The starting design is a nanobody modelled against an SCP2 domain-containing protein from Chloroflexota. It lies across the target's strands and neighbouring loops, touching them with all three CDRs and part of its framework.

Target sequence: MPTFETAEDMQDVLRAMAELIQADAALLQASKGKNLTISYEFPDLDVFFYTNFLDGSVEAGLDEWEDADIQLTMDSDIFDGMFTGRVNAAKAAMKGELAFSGNVASAMRLQGLMDDFKRLYLQAKG

Starting nanobody: QVQLVESGGGLVQAGGSLRLSCAASGFTNIILRMAWYRQAPGKEREWVAAIRVKDDYTRYADSVKGRFTISRDNAKNTVYLQMNSLKPEDTAVYYCNVLEKSARSLYEHYWGQGTQVTVSA

Modelled complex:
Amino acid sequence: MPTFETAEDMQDVLRAMAELIQADAALLQASKGKNLTISYEFPDLDVFFYTNFLDGSVEAGLDEWEDADIQLTMDSDIFDGMFTGRVNAAKAAMKGELAFSGNVASAMRLQGLMDDFKRLYLQAKG
Amino acid sequence: QVQLVESGGGLVQAGGSLRLSCAASGFTNIILRMAWYRQAPGKEREWVAAIRVKDDYTRYADSVKGRFTISRDNAKNTVYLQMNSLKPEDTAVYYCNVLEKSARSLYEHYWGQGTQVTVSA
Repeated sequence: MPTFETAEDMQDVLRAMAELIQADAALLQASKGKNLTISYEFPDLDVFFYTNFLDGSVEAGLDEWEDADIQLTMDSDIFDGMFTGRVNAAKAAMKGELAFSGNVASAMRLQGLMDDFKRLYLQAKG
Repeated sequence: QVQLVESGGGLVQAGGSLRLSCAASGFTNIILRMAWYRQAPGKEREWVAAIRVKDDYTRYADSVKGRFTISRDNAKNTVYLQMNSLKPEDTAVYYCNVLEKSARSLYEHYWGQGTQVTVSA
């Protein structure tokens, strides 16, 4: 059973998550001294998402953002699994469930933000 | 067997133009996107431009907008990068990239060997 039935279902959750990300005090504090841009593509639903940390500024939204330090491609259920703790990202990448374009340093910095992302994603799902 | 073969690199003076080509062969699954990346000595590889195969929608890095044009030949699985008004900072190895989706929704990036572009002042 897919987590999201329609693009709109996923977009509603991602819009809520984007608002939480941009308003989260812990992420705003963590963004200081950090330049990390991340784009997400979900081809099964034709949905896009981005999160950008630009030295004390945090932006997130649903626009396509191809000029990013990290570019991720996966089906929407893999994203849900990763951000609910059901799916291990490294295993998904090895299996080909997640395609990654970017450098190792950027991937390590994303990993350091994963606990905050998971917390906010769970809040966005309600 | 998947192959990506870039060509068209070379030495050019600032203000000049080059056209890069990348011939993609051996793909048996859906090609979602074709792209160009570049890597200057001592720097990380960076994205330059991409074209989405289903509708030919194009996107560009800010540093090349208005100067570079990505296109593809829909019959040949070949992607092109027209580079105009070249600057010394465009000097890099340019890599072709293809993102493939399998029938089981597995995704993989494939990379070419690269072609050198050198822009002299």

Numbering is sequential along each chain rather than by an antibody scheme. All structures and outcomes here are computed, and none has been confirmed by experiment.

The binder's R33, R52 and K54 form salt bridges with an acidic patch, pairing with target E41, E64 and D46 respectively, while binder R59 pairs with target E64 and E66. In CDR3, Y107 rests against target P43, T73, M74 and D75, and its backbone hydrogen-bonds to that of target G96.

Trial 1 makes the swaps A50→K in CDR2 and H109→N in CDR3, and predicted binding is essentially unchanged. Where alanine had no steady contact, K50 forms a salt bridge with target E64 and lies against E66. N109 only grazes target A99 and S101, on which the histidine rested, and framework contacts with target S101 and N103 disappear. Gains and losses may cancel, and neither swap is kept.

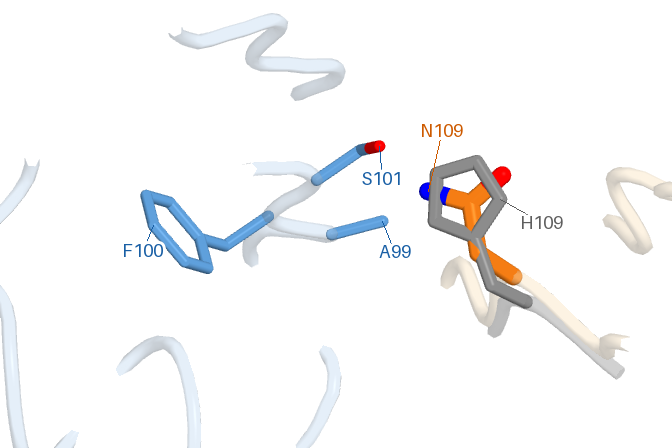
H109→N beside target A99, F100 and S101, with the old side chain gray, the new one orange and target residues blue. Each close-up shows one of several predicted models, with close polar atoms joined by dashes; only those that persist from model to model count as bonds in the text.

Trial 2, E108→Y in CDR3, is predicted to boost binding. The glutamate hardly reached target A99, whereas the tyrosine settles against target G96. Glycine leaves its backbone exposed to a flat ring, and removing a negative charge may also suit this acidic target. Although binder R59 loses its salt bridge to target E64, this becomes the best design so far.

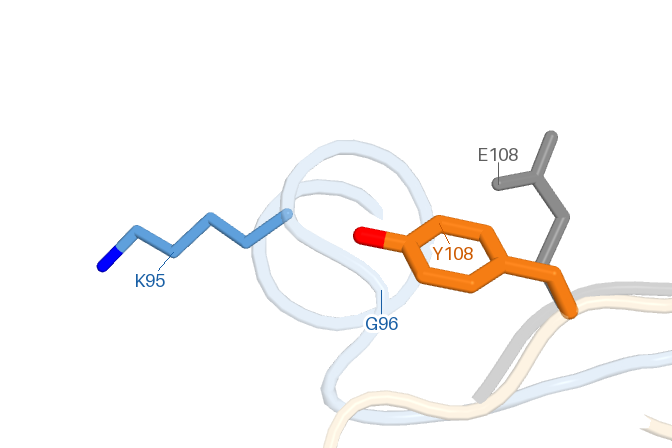
E108→Y near target K95 and G96.

Trial 3 combines R59→N in CDR2 with Y107→S and H109→V in CDR3. Predicted binding is far weaker. The original residues touched target W65, the surface around T73, and A99 and S101, respectively, but the variant cannot be placed reliably, so its contacts are unknown. Losing the large ring at binder position 107 is a plausible cause, though the swaps are not separated. None is kept.

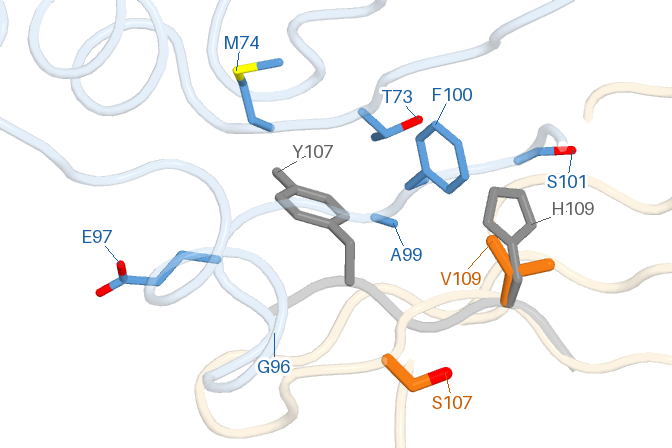
Y107→S and H109→V laid onto the earlier design's pose, near target T73, M74, G96, A99 and S101.

With R33→E in CDR1 and H109→T, trial 4 is predicted to diminish binding sharply, and is set aside. No dependable binding geometry emerges. The arginine paired with target E41 and touched W65, so a glutamate there could turn attraction into repulsion. Removing the histidine from target A99 and S101 could matter as much.

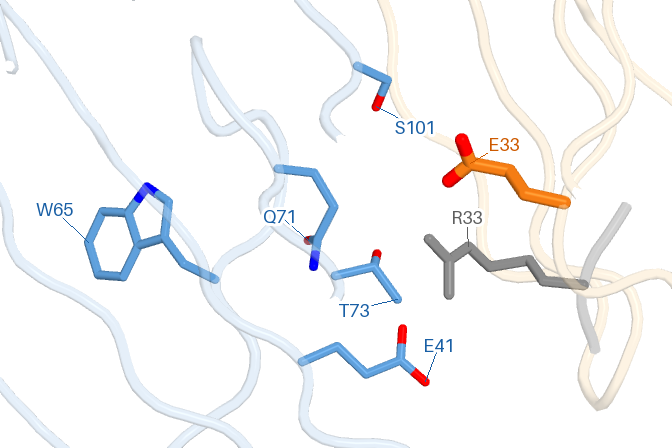
R33→E among target E41, W65, Q71, T73 and S101.

Trial 5 pairs R33→Y with Y57→I in CDR2, and predicted binding is stronger. Y33 replaces the salt bridge with hydrogen bonds to target E41 and Q71, while I57 gives up the old ring's contact with target E64 and W65. The framework contacts shift too: binder Y37 and W47 engage target G102, and binder K65 pairs with target D67, though others fade, including binder L32 against target P43. The gain may lie in this wider rearrangement. Both swaps carry forward.

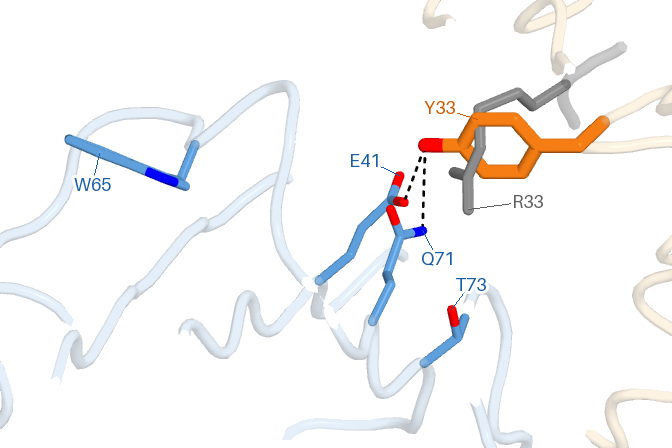
R33→Y with target E41, W65, Q71 and T73.

In trial 6, Y33→H and Y107→D make predicted binding much weaker, and both are dropped. The tyrosines engaged target E41 and Q71 on one side and P43, T73 and M74 on the other; where their replacements sit is uncertain. Aspartate at 107 would cover less surface and bring a negative charge near target D75, which may explain part of the loss.

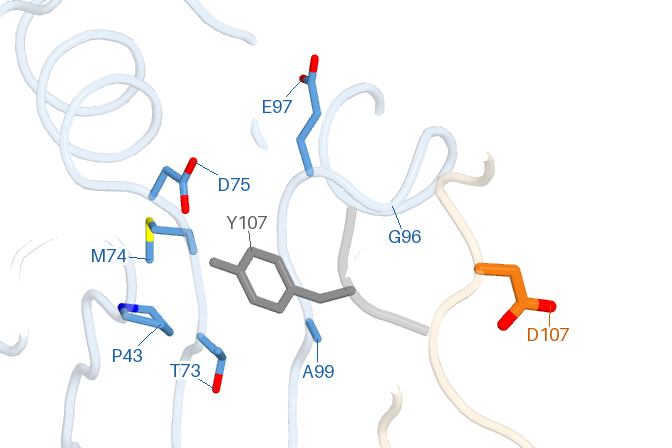
Y107→D overlaid on the earlier design's pose, beside target P43, T73, M74, D75 and G96.

Trial 7 introduces I57→H, Y107→F and Y108→R, which together are predicted to boost binding. H57 gains a hydrogen bond to target E66. F107 lacks the hydroxyl that bonded to target D75, but keeps the ring contacts and backbone hydrogen bond and also touches target E97. R108 has no steady partner, giving up the tyrosine's contacts with target K95 and G96, although its charge may complement the acidic surface from a distance. Binder Y33 loses its bond to target Q71. This is now the best design so far, suggesting that the hydroxyl at 107 is dispensable.

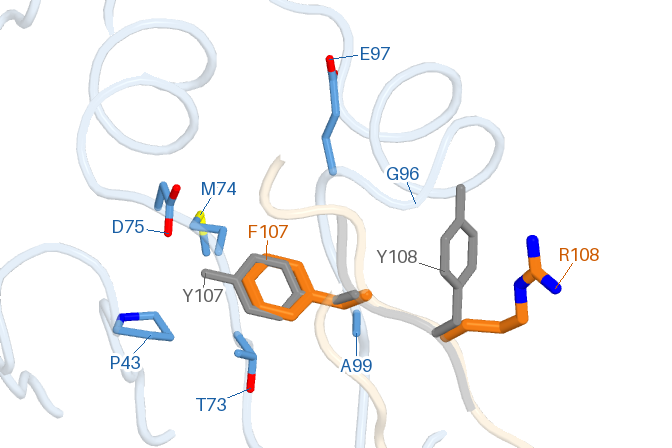
Y107→F and Y108→R near target P43, T73, M74, D75, G96 and E97.

Trial 8 tries Y33→L, R59→Y and F107→I. Predicted binding falls steeply, and the swaps are discarded. The variant has no trustworthy placement, so only the old contacts offer clues. Leucine cannot reproduce the hydrogen bond to target E41, tyrosine removes a positive charge beside target E66, and isoleucine lacks the flat face that lay against target P43, T73 and M74.

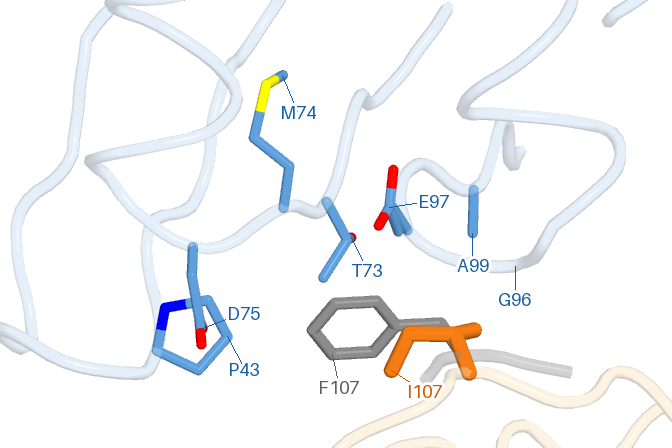
F107→I superimposed on the earlier design's pose, with target P43, T73, M74 and E97.

Trial 9 changes CDR2 through R52→Q and R59→K, and predicted binding is far weaker. Glutamine cannot keep the salt bridge to target E64. Lysine preserves the charge at 59 but is shorter and has fewer hydrogen-bond donors than the arginine that touched target E66 and bonded to Q71. With the new contacts unresolved, either swap could be responsible, and both arginines stay.

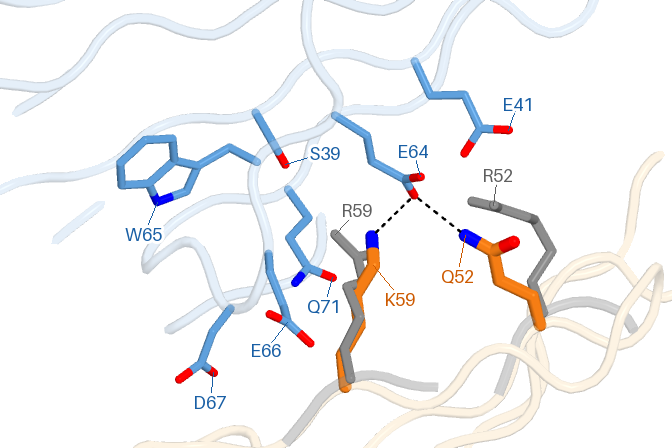
R52→Q and R59→K near target E41, E64, W65, E66 and Q71.

Trial 10 is the single swap L99→D in CDR3, which is predicted to diminish binding greatly. The leucine rested on target T73, and the variant finds no reliable fit. Aspartate probably pays to shed water at a closely packed site without gaining a charged partner. Leucine is retained.

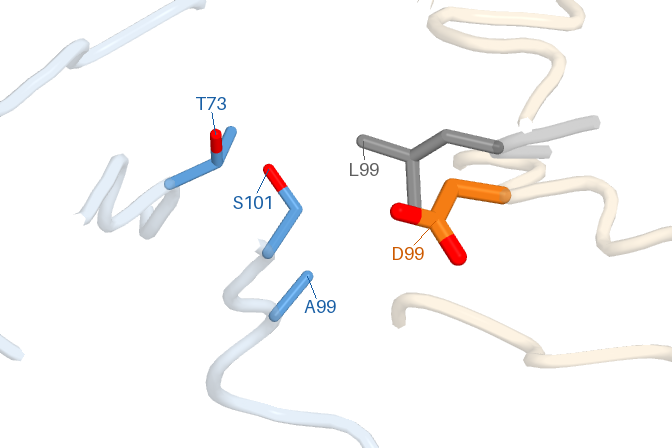
L99→D beside target T73, A99 and S101.

Trial 11 makes H109→T alone, and predicted binding is much weaker. The histidine hydrogen-bonded to target S101 and the backbone of F100, whereas threonine holds no steady contact, probably because it is too short. Binder L106 also leaves target G96 and E97, and binder Y37 loses its bond to target G102. New contacts with target A99 and D75 do not compensate, so H109 stays. This swap may account for much of the loss in trial 4.

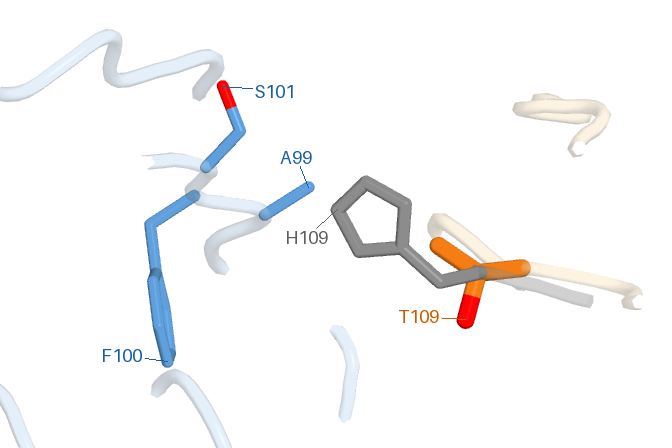
H109→T next to target A99, F100 and S101.

In trial 12, the adjacent CDR3 swaps S105→Y, L106→A and F107→I are predicted to diminish binding severely, and none is adopted. The serine bonded to target D75, the leucine covered target G96 and E97, and the ring lay over the surface around target T73. The new arrangement is uncertain, but adding bulk at one position while trimming its neighbours could spoil the loop's fit.

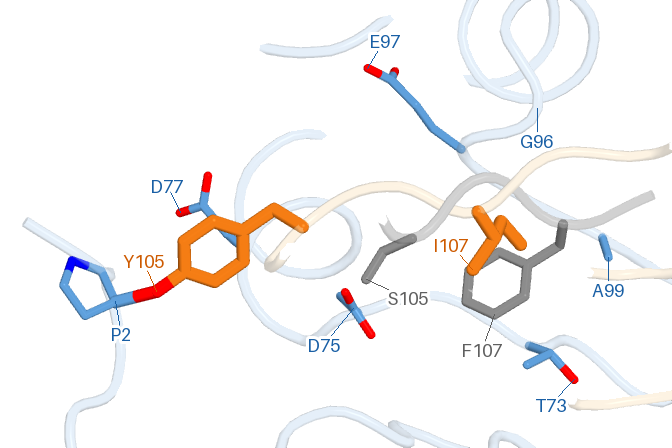
S105→Y and F107→I near target T73, D75, D77, G96 and E97.

Trial 13 combines Y33→N with R52→M, giving far weaker predicted binding and leaving the best design so far unchanged. The old residues held target E41 by a hydrogen bond and E64 by a salt bridge, and no clear pose shows what replaces these. Methionine is long but uncharged, so, as in trial 9, losing the bridge is a reasonable suspect.

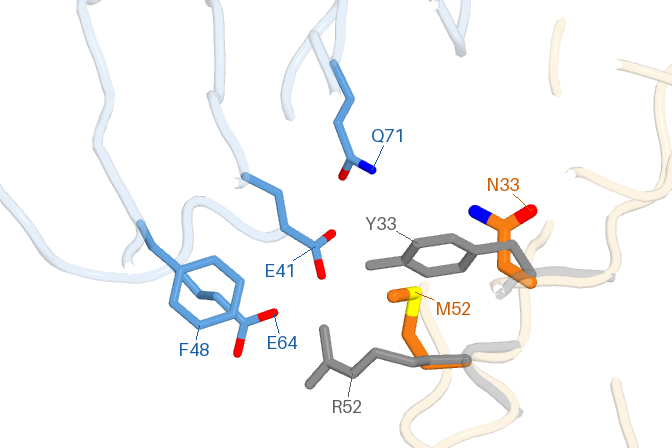
Y33→N and R52→M laid onto the earlier design's pose, with target E41, F48, E64 and Q71.

Trial 14 makes Y33→T and S105→G, and predicted binding is stronger. The local contacts do not explain it: T33 lets go of target E41, and G105 loses the bond to target D75 and only brushes the surface. Elsewhere, binder R52 now leans on target F48, and binder R59 and D62 gain hydrogen bonds to target E66 and D67, while binder H57 loses its own to E66. Smaller side chains may let the nanobody settle differently. Both swaps are kept.

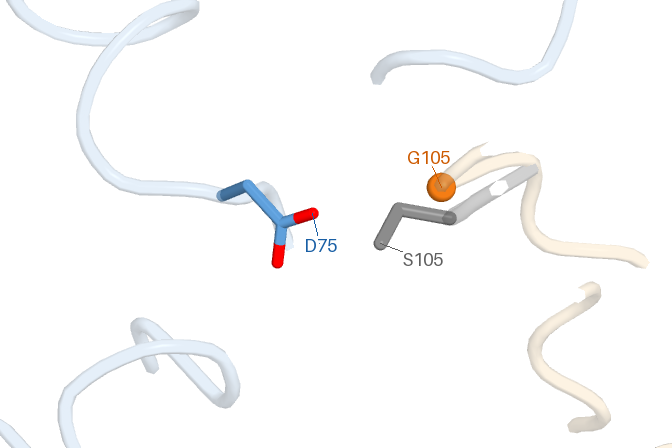
S105→G beside target D75.

Trial 15 alters CDR2 with R52→M, K54→S and H57→K. Predicted binding drops sharply, and the set is rejected. The first two swaps remove the charges that paired with target E64 and D46, while H57 had only skimmed target E64. The variant cannot be positioned with confidence, but a new charge at 57 apparently does not replace those bridges.

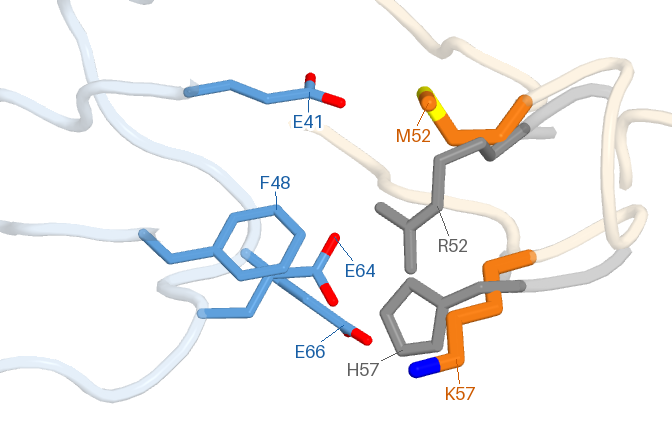
R52→M and H57→K near target E41, F48, E64 and E66.

The best design overall comes from trial 14 and differs from the start by R33→T, Y57→H, S105→G, Y107→F and E108→R. Its predicted binding is far stronger than the starting design's, and its interface is modelled with confidence.

Final nanobody: QVQLVESGGGLVQAGGSLRLSCAASGFTNIILTMAWYRQAPGKEREWVAAIRVKDDHTRYADSVKGRFTISRDNAKNTVYLQMNSLKPEDTAVYYCNVLEKSARGLFRHYWGQGTQVTVSA

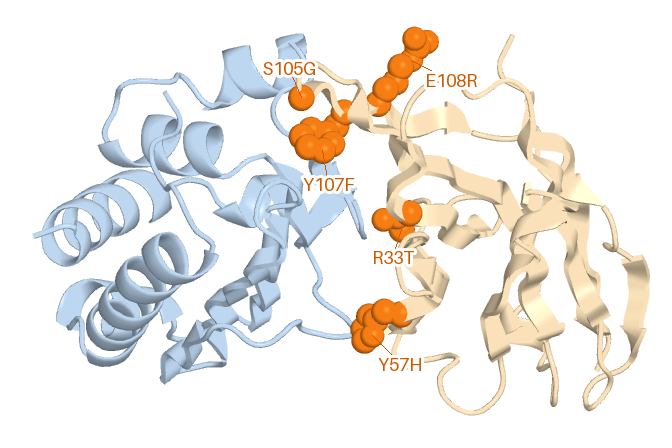
The whole final complex, with the target pale blue, the binder pale orange and side chains that differ from the start as orange spheres.

Against this target, the predictions favor a closely packed CDR3. Single swaps support a nonpolar leucine at binder position 99, against target T73, and a hydrogen-bonding histidine at 109, reaching target F100 and S101, though asparagine there is tolerated alongside A50→K. Combined swaps suggest keeping an aromatic ring at 107, over target P43, T73 and M74, and leucine at 106, against target G96 and E97.

They also favor a basic CDR2, with R52, K54 and R59 facing target E64, D46 and E66, although these are never changed singly. Framework Y37 and W47 complete the modelled interface around target G102. Binder positions 33, 57, 105 and 108 accept varied side chains and need no firm contact of their own. The changes to avoid are an acid at 99, threonine at 109 and, less certainly, loss of the ring at 107 or the arginines at 52 and 59.